Interviewer: The target is a glyoxalase/bleomycin resistance protein/dioxygenase from Bacteroidota.

Target sequence: MKAIDIIMLPVKDRQQAKKFYLKLGFQIVLEAKDPHGEDWIQMGFPGHSTTISLAGFQGLICETEDIEKEIKQLKIDGIEVGKIDDTPWGRFAWLKDLDGNSVCLRQIVEKDFNTVF

Starting binder sequence: DRIERIKEFVKELPEDLDSEQLEMLLVIFLHALYKGNEGFGKALADRFTDDDLDDIIEIFFARAEKRQ

The predicted pose of the binder on its target:
Amino acid sequence: MKAIDIIMLPVKDRQQAKKFYLKLGFQIVLEAKDPHGEDWIQMGFPGHSTTISLAGFQGLICETEDIEKEIKQLKIDGIEVGKIDDTPWGRFAWLKDLDGNSVCLRQIVEKDFNTVF
Amino acid sequence: DRIERIKEFVKELPEDLDSEQLEMLLVIFLHALYKGNEGFGKALADRFTDDDLDDIIEIFFARAEKRQ
Repeated sequence: MKAIDIIMLPVKDRQQAKKFYLKLGFQIVLEAKDPHGEDWIQMGFPGHSTTISLAGFQGLICETEDIEKEIKQLKIDGIEVGKIDDTPWGRFAWLKDLDGNSVCLRQIVEKDFNTVF
Repeated sequence: DRIERIKEFVKELPEDLDSEQLEMLLVIFLHALYKGNEGFGKALADRFTDDDLDDIIEIFFARAEKRQ
């Protein structure tokens, strides 16, 4: 496991949570709205890649350099991991911790971006 | 054309993804745009405007609604 890229942080009120984390020194990375007017807010610190996403559930998005090797070791350690989903922006595998929190393993895969997007 | 390619990509996502998994994938995609200087993320940042971001969010949300 190389890094935690994104923490899905459960909050009751995304605008109030944003104000709180701004006081702690977080900066807005991305702010947008869905079609129902719900805020999509990611926050972090300049010079650091880890961000929080203000959400309705708890989760971790973790980066790995080699998802197949990582899954092999996790299975040896008795951890159940879902199948690998291959996408144009990476390979992903899904698991749950003992409390049901989502964990996404992410491996970035270089692709010819012009042929995909 | 780029938005249509994203629509096709979203259709290719596994049918068994739940709404949390879809939300996490969208957040991963948007995070890549923020980093800008990392391989895949830089390619995304060079290709998409703010209006494109709004369209991408709408596409993912529509997929999640069909699953609910």

Designer: Every structure and binding effect here is a prediction from computer-modelled interfaces, with nothing measured.

Interviewer: Do the binder mutations F9Y and L26K weaken its hold on the target?

Designer: No, the predicted hold is about the same. In the binder's first helix, Y9 keeps the target's P88 and W89 but trades T87 for V116. In the second, K26 lies against target W40 as leucine did, probably using its hydrocarbon stem. The starting design remains the current lead.

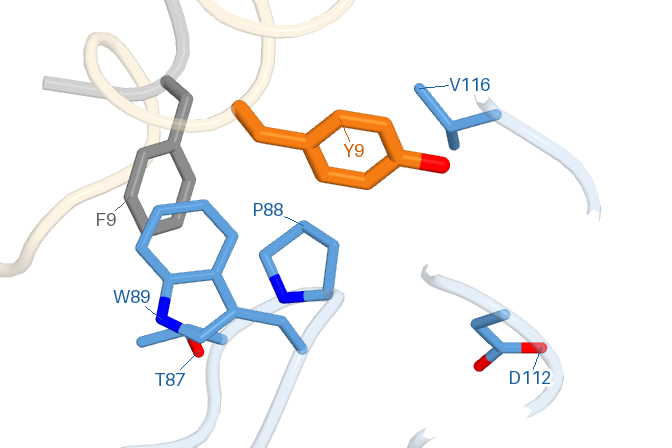
F9Y near target T87, P88, W89 and V116, with the old side chain gray, the new one orange and target residues blue. Dashes in these pictures mark polar contacts in a single prediction; the discussion ignores those that don't recur across predictions.

Interviewer: Does N37Q make a better or a worse binder?

Designer: Neither, the prediction is comparable. Neither amide makes steady target contact from this binder loop, so the lead stays.

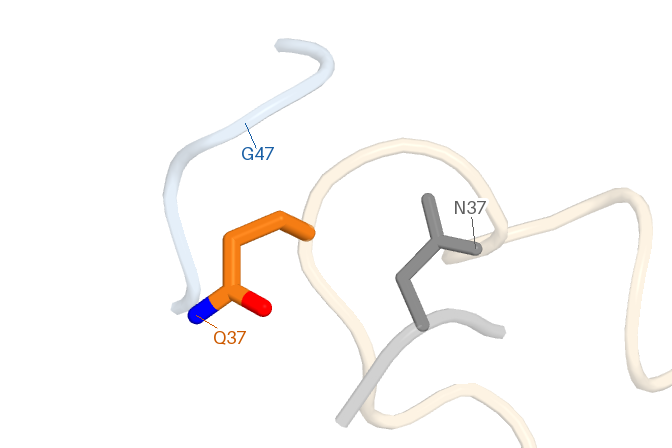
N37Q near target G47, with the old binder overlaid on the new pose.

Interviewer: Up, down or flat: how does I28A with H31K affect binding?

Designer: Up, in the prediction, and this mutant becomes the current lead. Both sit in the second helix. K31 keeps histidine's contacts with target I6, T51 and the S49 backbone, and adds a salt bridge to D5 and hydrogen bonds to T51 and the D5 backbone. A long, positive side chain seems suited to that polar patch. The smaller A28 loses target I61 but keeps F92 and R106. Either mutation could be responsible.

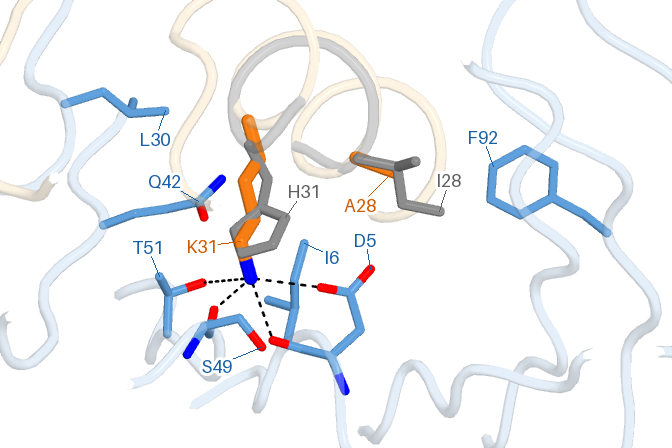
H31K and I28A with target D5, I6, S49, T51 and F92.

Interviewer: If I introduce K35Y and F61S, does binding go down?

Designer: No, it is predicted to hold steady. Y35 reaches target V29, where lysine had no steady contact. In the fourth helix, S61 loses the ring's packing on target D34 and H36, only grazing D34. Gain and loss may cancel, or both may be minor. Neither is kept.

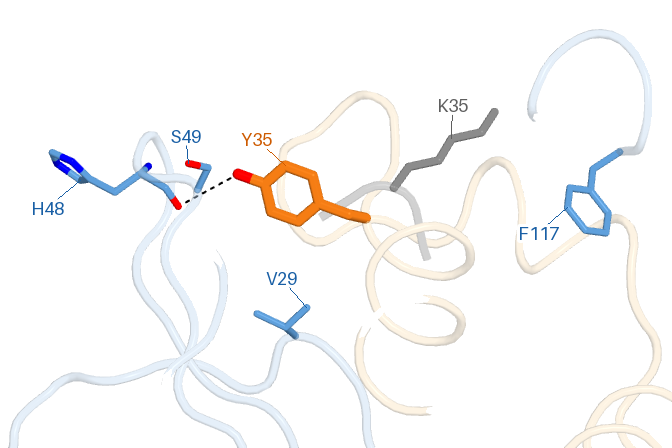
K35Y with target V29, H48 and S49.

Interviewer: Do F29L and K42W loosen the hold?

Designer: No, the modelled hold is essentially unaffected. L29 keeps target W89 but loses F113. In the third helix, W42 covers target V29, G44, F45 and P46 and hydrogen-bonds to the F45 backbone, where lysine made no lasting contact. That extra surface brings no net benefit in this pair, so the lead stands.

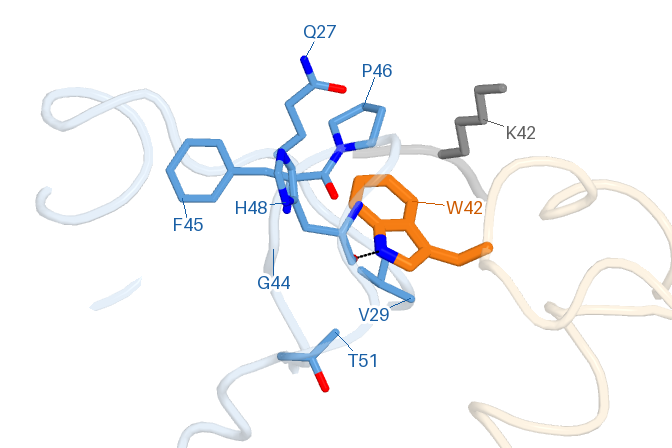
K42W with target V29, G44, F45 and P46, the old binder overlaid on the new pose.

Interviewer: Is the F9V, E20A mutant better or worse?

Designer: Comparable, by prediction, and it is set aside. V9 retains only P88 of the target's T87, P88 and W89. A20, in the second helix, still touches target F57 but loses the salt bridge to K96 and hydrogen bond to S102. Those polar bonds may be worth little because water competes for them.

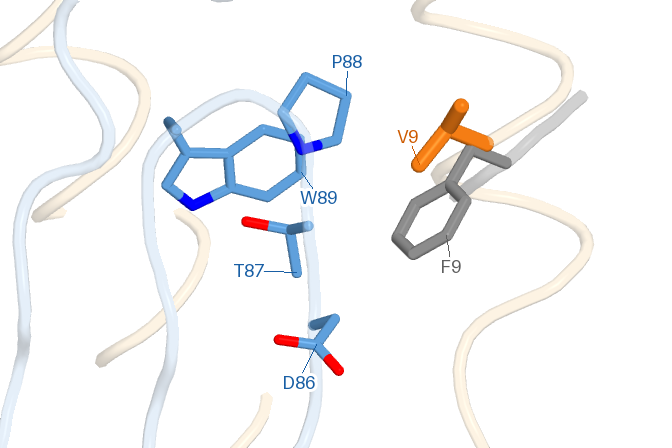
F9V with target T87, P88 and W89.

Interviewer: V10R, E20L and F48Y together: up, down or flat?

Designer: Predicted flat, so no new lead. R10 gives up valine's contact with target W89. L20 rests on target F57 without glutamate's polar bonds. In a binder loop, Y48 exchanges packing on target F117 for a hydrogen bond to its backbone.

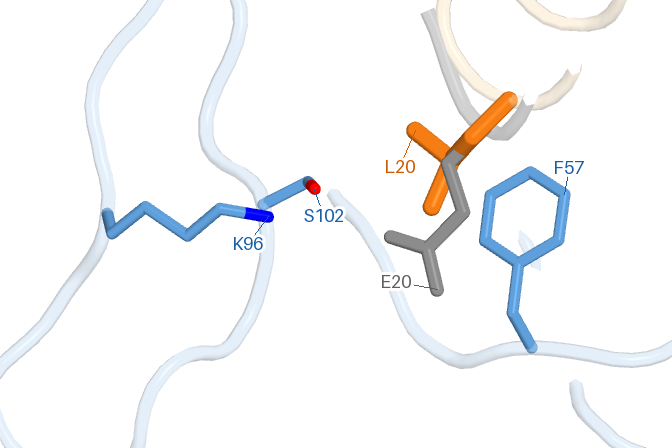
E20L with target F57, K96 and S102.

Interviewer: Does binding drop with E20W, L25H and L26R?

Designer: No, computed binding stays level. W20 spreads over target F57, W94, K96 and S102, replacing polar bonds with packing. In the same helix, H25 keeps leucine's contacts with target F92 and W94 and adds hydrogen bonds to D85 and W89. R26 still lies on target W40. Why the additions bring no gain is unclear, and none is carried forward.

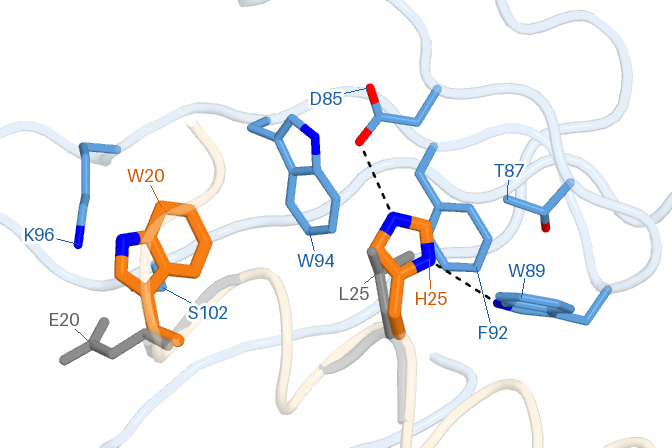
L25H and E20W with target D85, W89, F92, W94, K96 and S102.

Interviewer: Do F9T and E20Q reduce the hold?

Designer: No, the expected hold is much the same, as is the lead. T9, like valine, touches only target P88. The neutral Q20 keeps target F57 and the S102 hydrogen bond but cannot form the K96 salt bridge. Both positions appear tolerant.

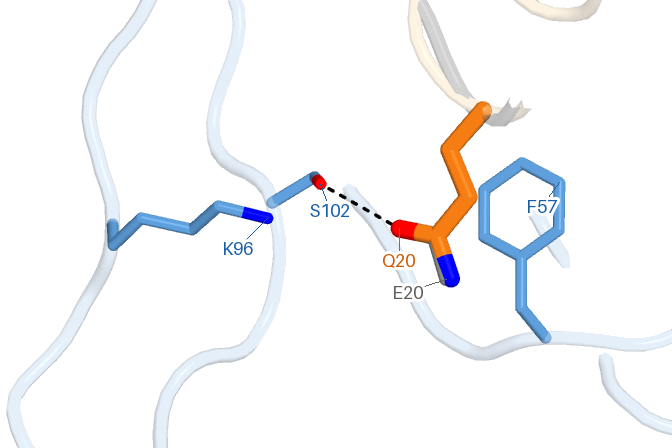
E20Q with target F57, K96 and S102.

Interviewer: Better or worse with P14V, M24F and L33P?

Designer: A worse binder is predicted, so all are dropped. V14 loses a loop proline's faint contact with target K83 and D85. F24 keeps methionine's target neighbours, M8, F57, G59, I61, W94 and S102, and adds C104. P33 loses a slight contact with target F113, and the whole pose shifts. A rigid ring may fit that largely hydrophobic pocket poorly, or proline may distort the second helix, but the causes can't be separated.

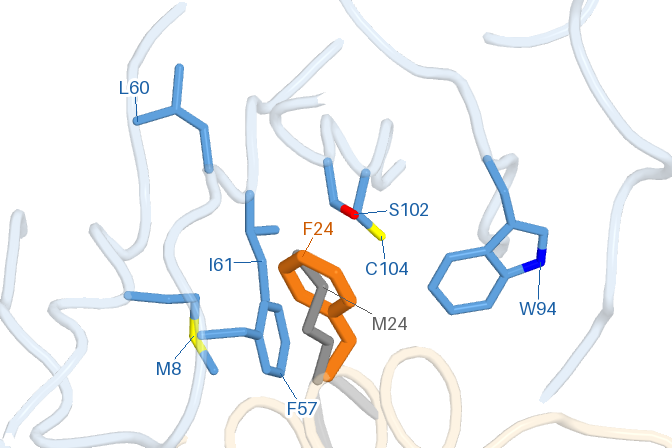
M24F with target M8, F57, I61, W94, S102 and C104.

Interviewer: Which way does binding move with L25E, A32V and F40D?

Designer: It is flat in the model, and the lead stays. E25 keeps packing on target F92 and W94 but brings a negative charge close to D85. V32 touches target F113 as alanine did. D40, in the third helix, loses the ring's contacts with target V29, G44, F45 and P46. The contacts don't explain why these apparent costs are tolerated.

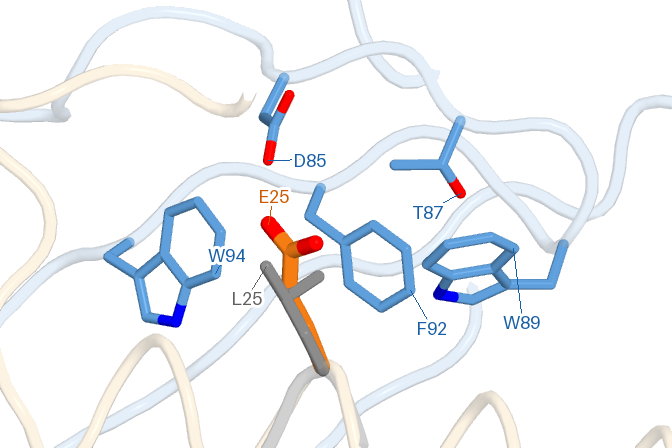
L25E with target D85, W89, F92 and W94.

Interviewer: If I introduce R2A and Y34V, does binding fall?

Designer: No, the prediction holds steady. At the binder's N-terminus, A2 loses arginine's packing and hydrogen bond with target V116, keeps F117 and picks up F113. V34 exchanges a glancing contact with target V29 for packing on its L30. Neither long side chain seems essential, and the lead is unchanged.

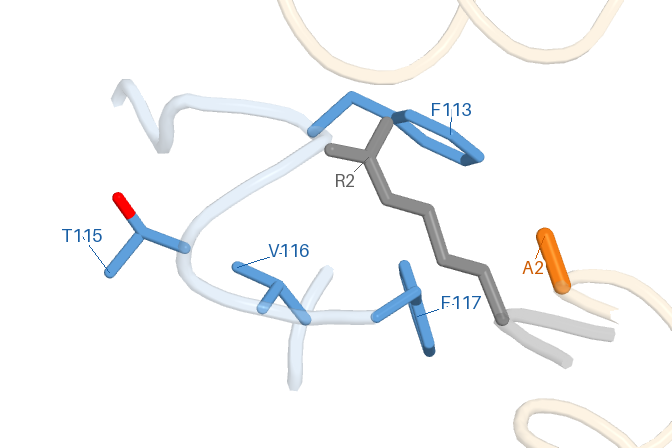
R2A with target F113, V116 and F117.

Interviewer: Does V27A weaken the hold?

Designer: No, the predicted hold becomes firmer, making this the current lead. Valine, midway along the second helix, touches target I6, M8, W40 and S53. Alanine keeps just M8 and the backbone hydrogen bond to Q42. Since a lone mutation helps while shedding contacts, I infer that space is tight and the smaller, helix-friendly alanine settles in more easily. Binder E20 also loses its salt bridge to target K96, another sign that it is dispensable.

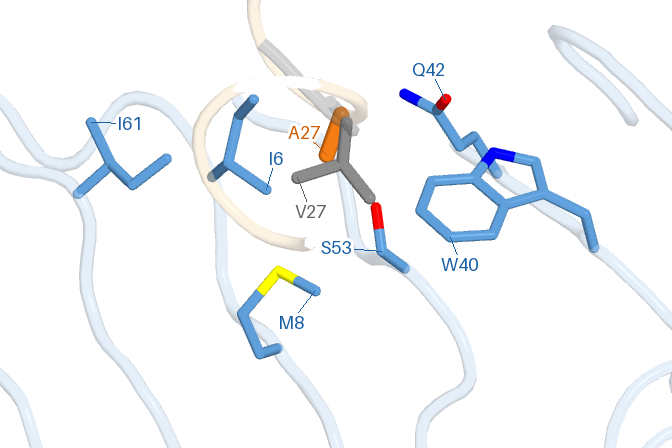
V27A with target I6, M8, W40, Q42 and S53.

Interviewer: Do E23Y and L25M make it better or worse?

Designer: Better, as computed, and this is now the current lead. Y23 meets target W40 and F57 as glutamate did, but a ring plausibly suits those aromatics more than a charge does. The flexible M25 keeps target F92, W94 and the backbone hydrogen bond to W89, and also reaches T87. The pair shares the credit.

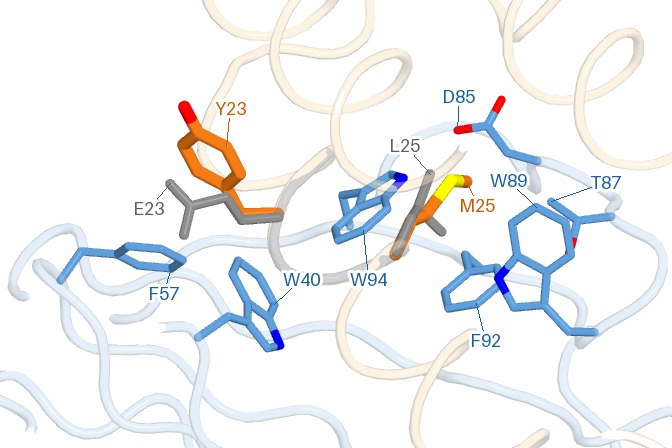
L25M and E23Y with target W40, F57, T87, W89, F92 and W94.

Interviewer: Up, down or flat for Y23E, L30K and I57A?

Designer: Sharply down in the prediction, so the lead stays. E23 returns a charge to target W40 and F57 and also touches M8. Binder K30 keeps the target's L30 but loses W40. In the fourth helix, A57 grazes only target P35, where isoleucine brushed A32 through P35. Earlier leads managed with E23, so I suspect the added charge at hydrophobic position 30, though nothing isolates it.

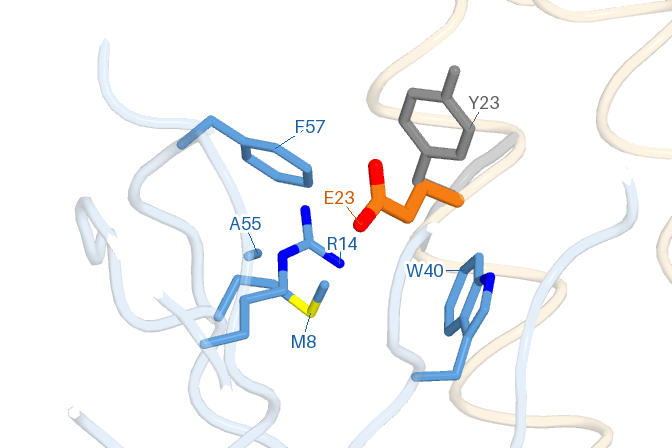
Y23E with target M8, W40 and F57.

Interviewer: Does binding go down with A27Y?

Designer: Yes, predicted binding drops a long way, and the lead keeps alanine. Tyrosine retains target M8, loses the I6 contact alanine has in this lead, and gains W40, S53 and a hydrogen bond to the L54 backbone. Meanwhile binder L30 comes off target W40. Crowding would explain this, and it fits alanine outperforming valine too.

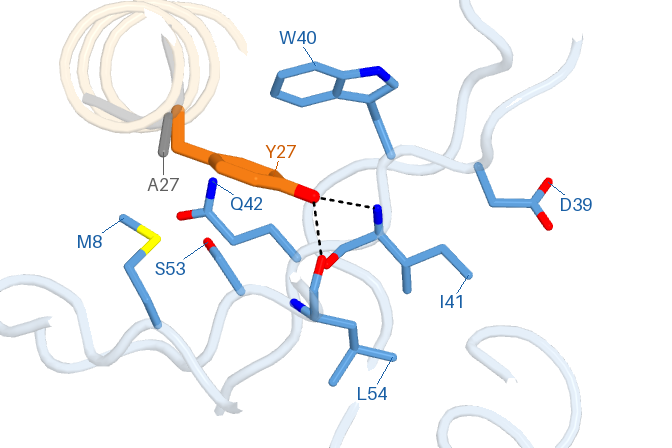
A27Y with target M8, W40, Q42, S53 and L54.

Interviewer: Do R2P, R5E and I57M reduce the hold?

Designer: No, the modelled hold is firmer, and the mutant becomes the current lead. P2 trades arginine's packing and hydrogen bond at target F117 for packing on F113, and proline is usually comfortable at the start of a helix. E5 grazes target F113 instead of F117. M57 settles against target D34 and W40, where isoleucine made only light contacts nearby. Its longer reach may help, but all three change together.

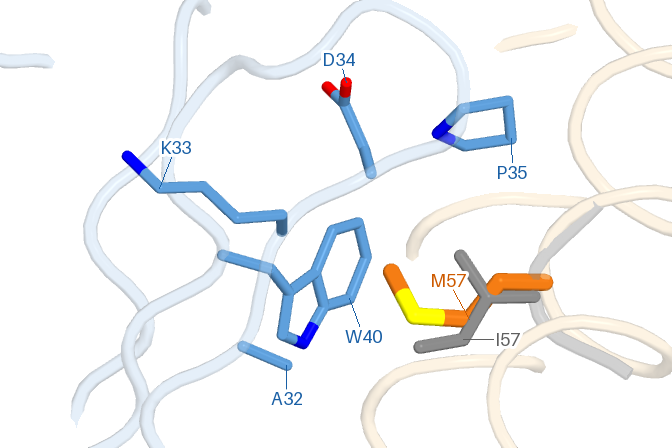
I57M with target A32, K33, D34, P35 and W40.

Interviewer: Which design comes out best overall?

Designer: That last mutant, carrying R2P, R5E, E23Y, L25M, V27A, I28A, H31K and I57M. It is predicted to bind far better than the start, with a confidently modelled interface.

Final binder sequence: DPIEEIKEFVKELPEDLDSEQLYMMLAAFLKALYKGNEGFGKALADRFTDDDLDDIMEIFFARAEKRQ

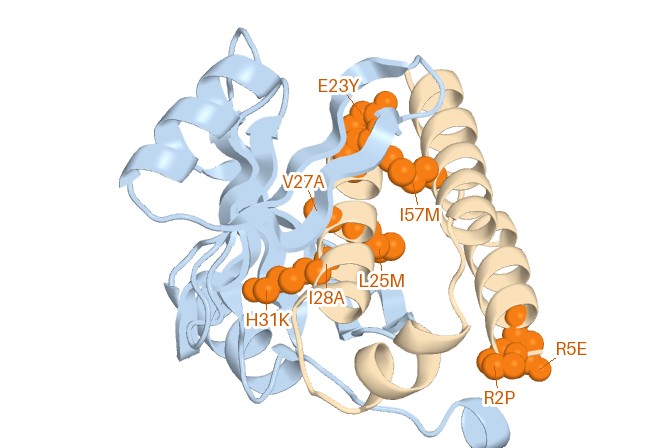
The final complex, with the target pale blue, the binder pale orange and side chains that differ from the start as orange spheres.

Interviewer: What does this target want from a binder?

Designer: The predictions favor a largely hydrophobic second helix laid across the target's strands. Binder M24 fills the pocket around target M8, F57, I61 and W94. Position 27 should be small, the best-isolated lesson. The improving combinations put an aromatic at 23 against target W40 and F57, methionine at 25 by W89 and F92, alanine at 28, and lysine at 31 pairing with target D5. From the flanking helices, binder M57 reaches target W40 and P2 meets F113, while positions 9 and 20 accept varied side chains.

Above all, the predictions argue against bulk at binder position 27. Less certainly, since these came in groups, they discourage a ring at 24, proline within the second helix, charge at 23 or 30, and alanine at 57. They favor a side chain that fits its space over one that merely touches more of the target.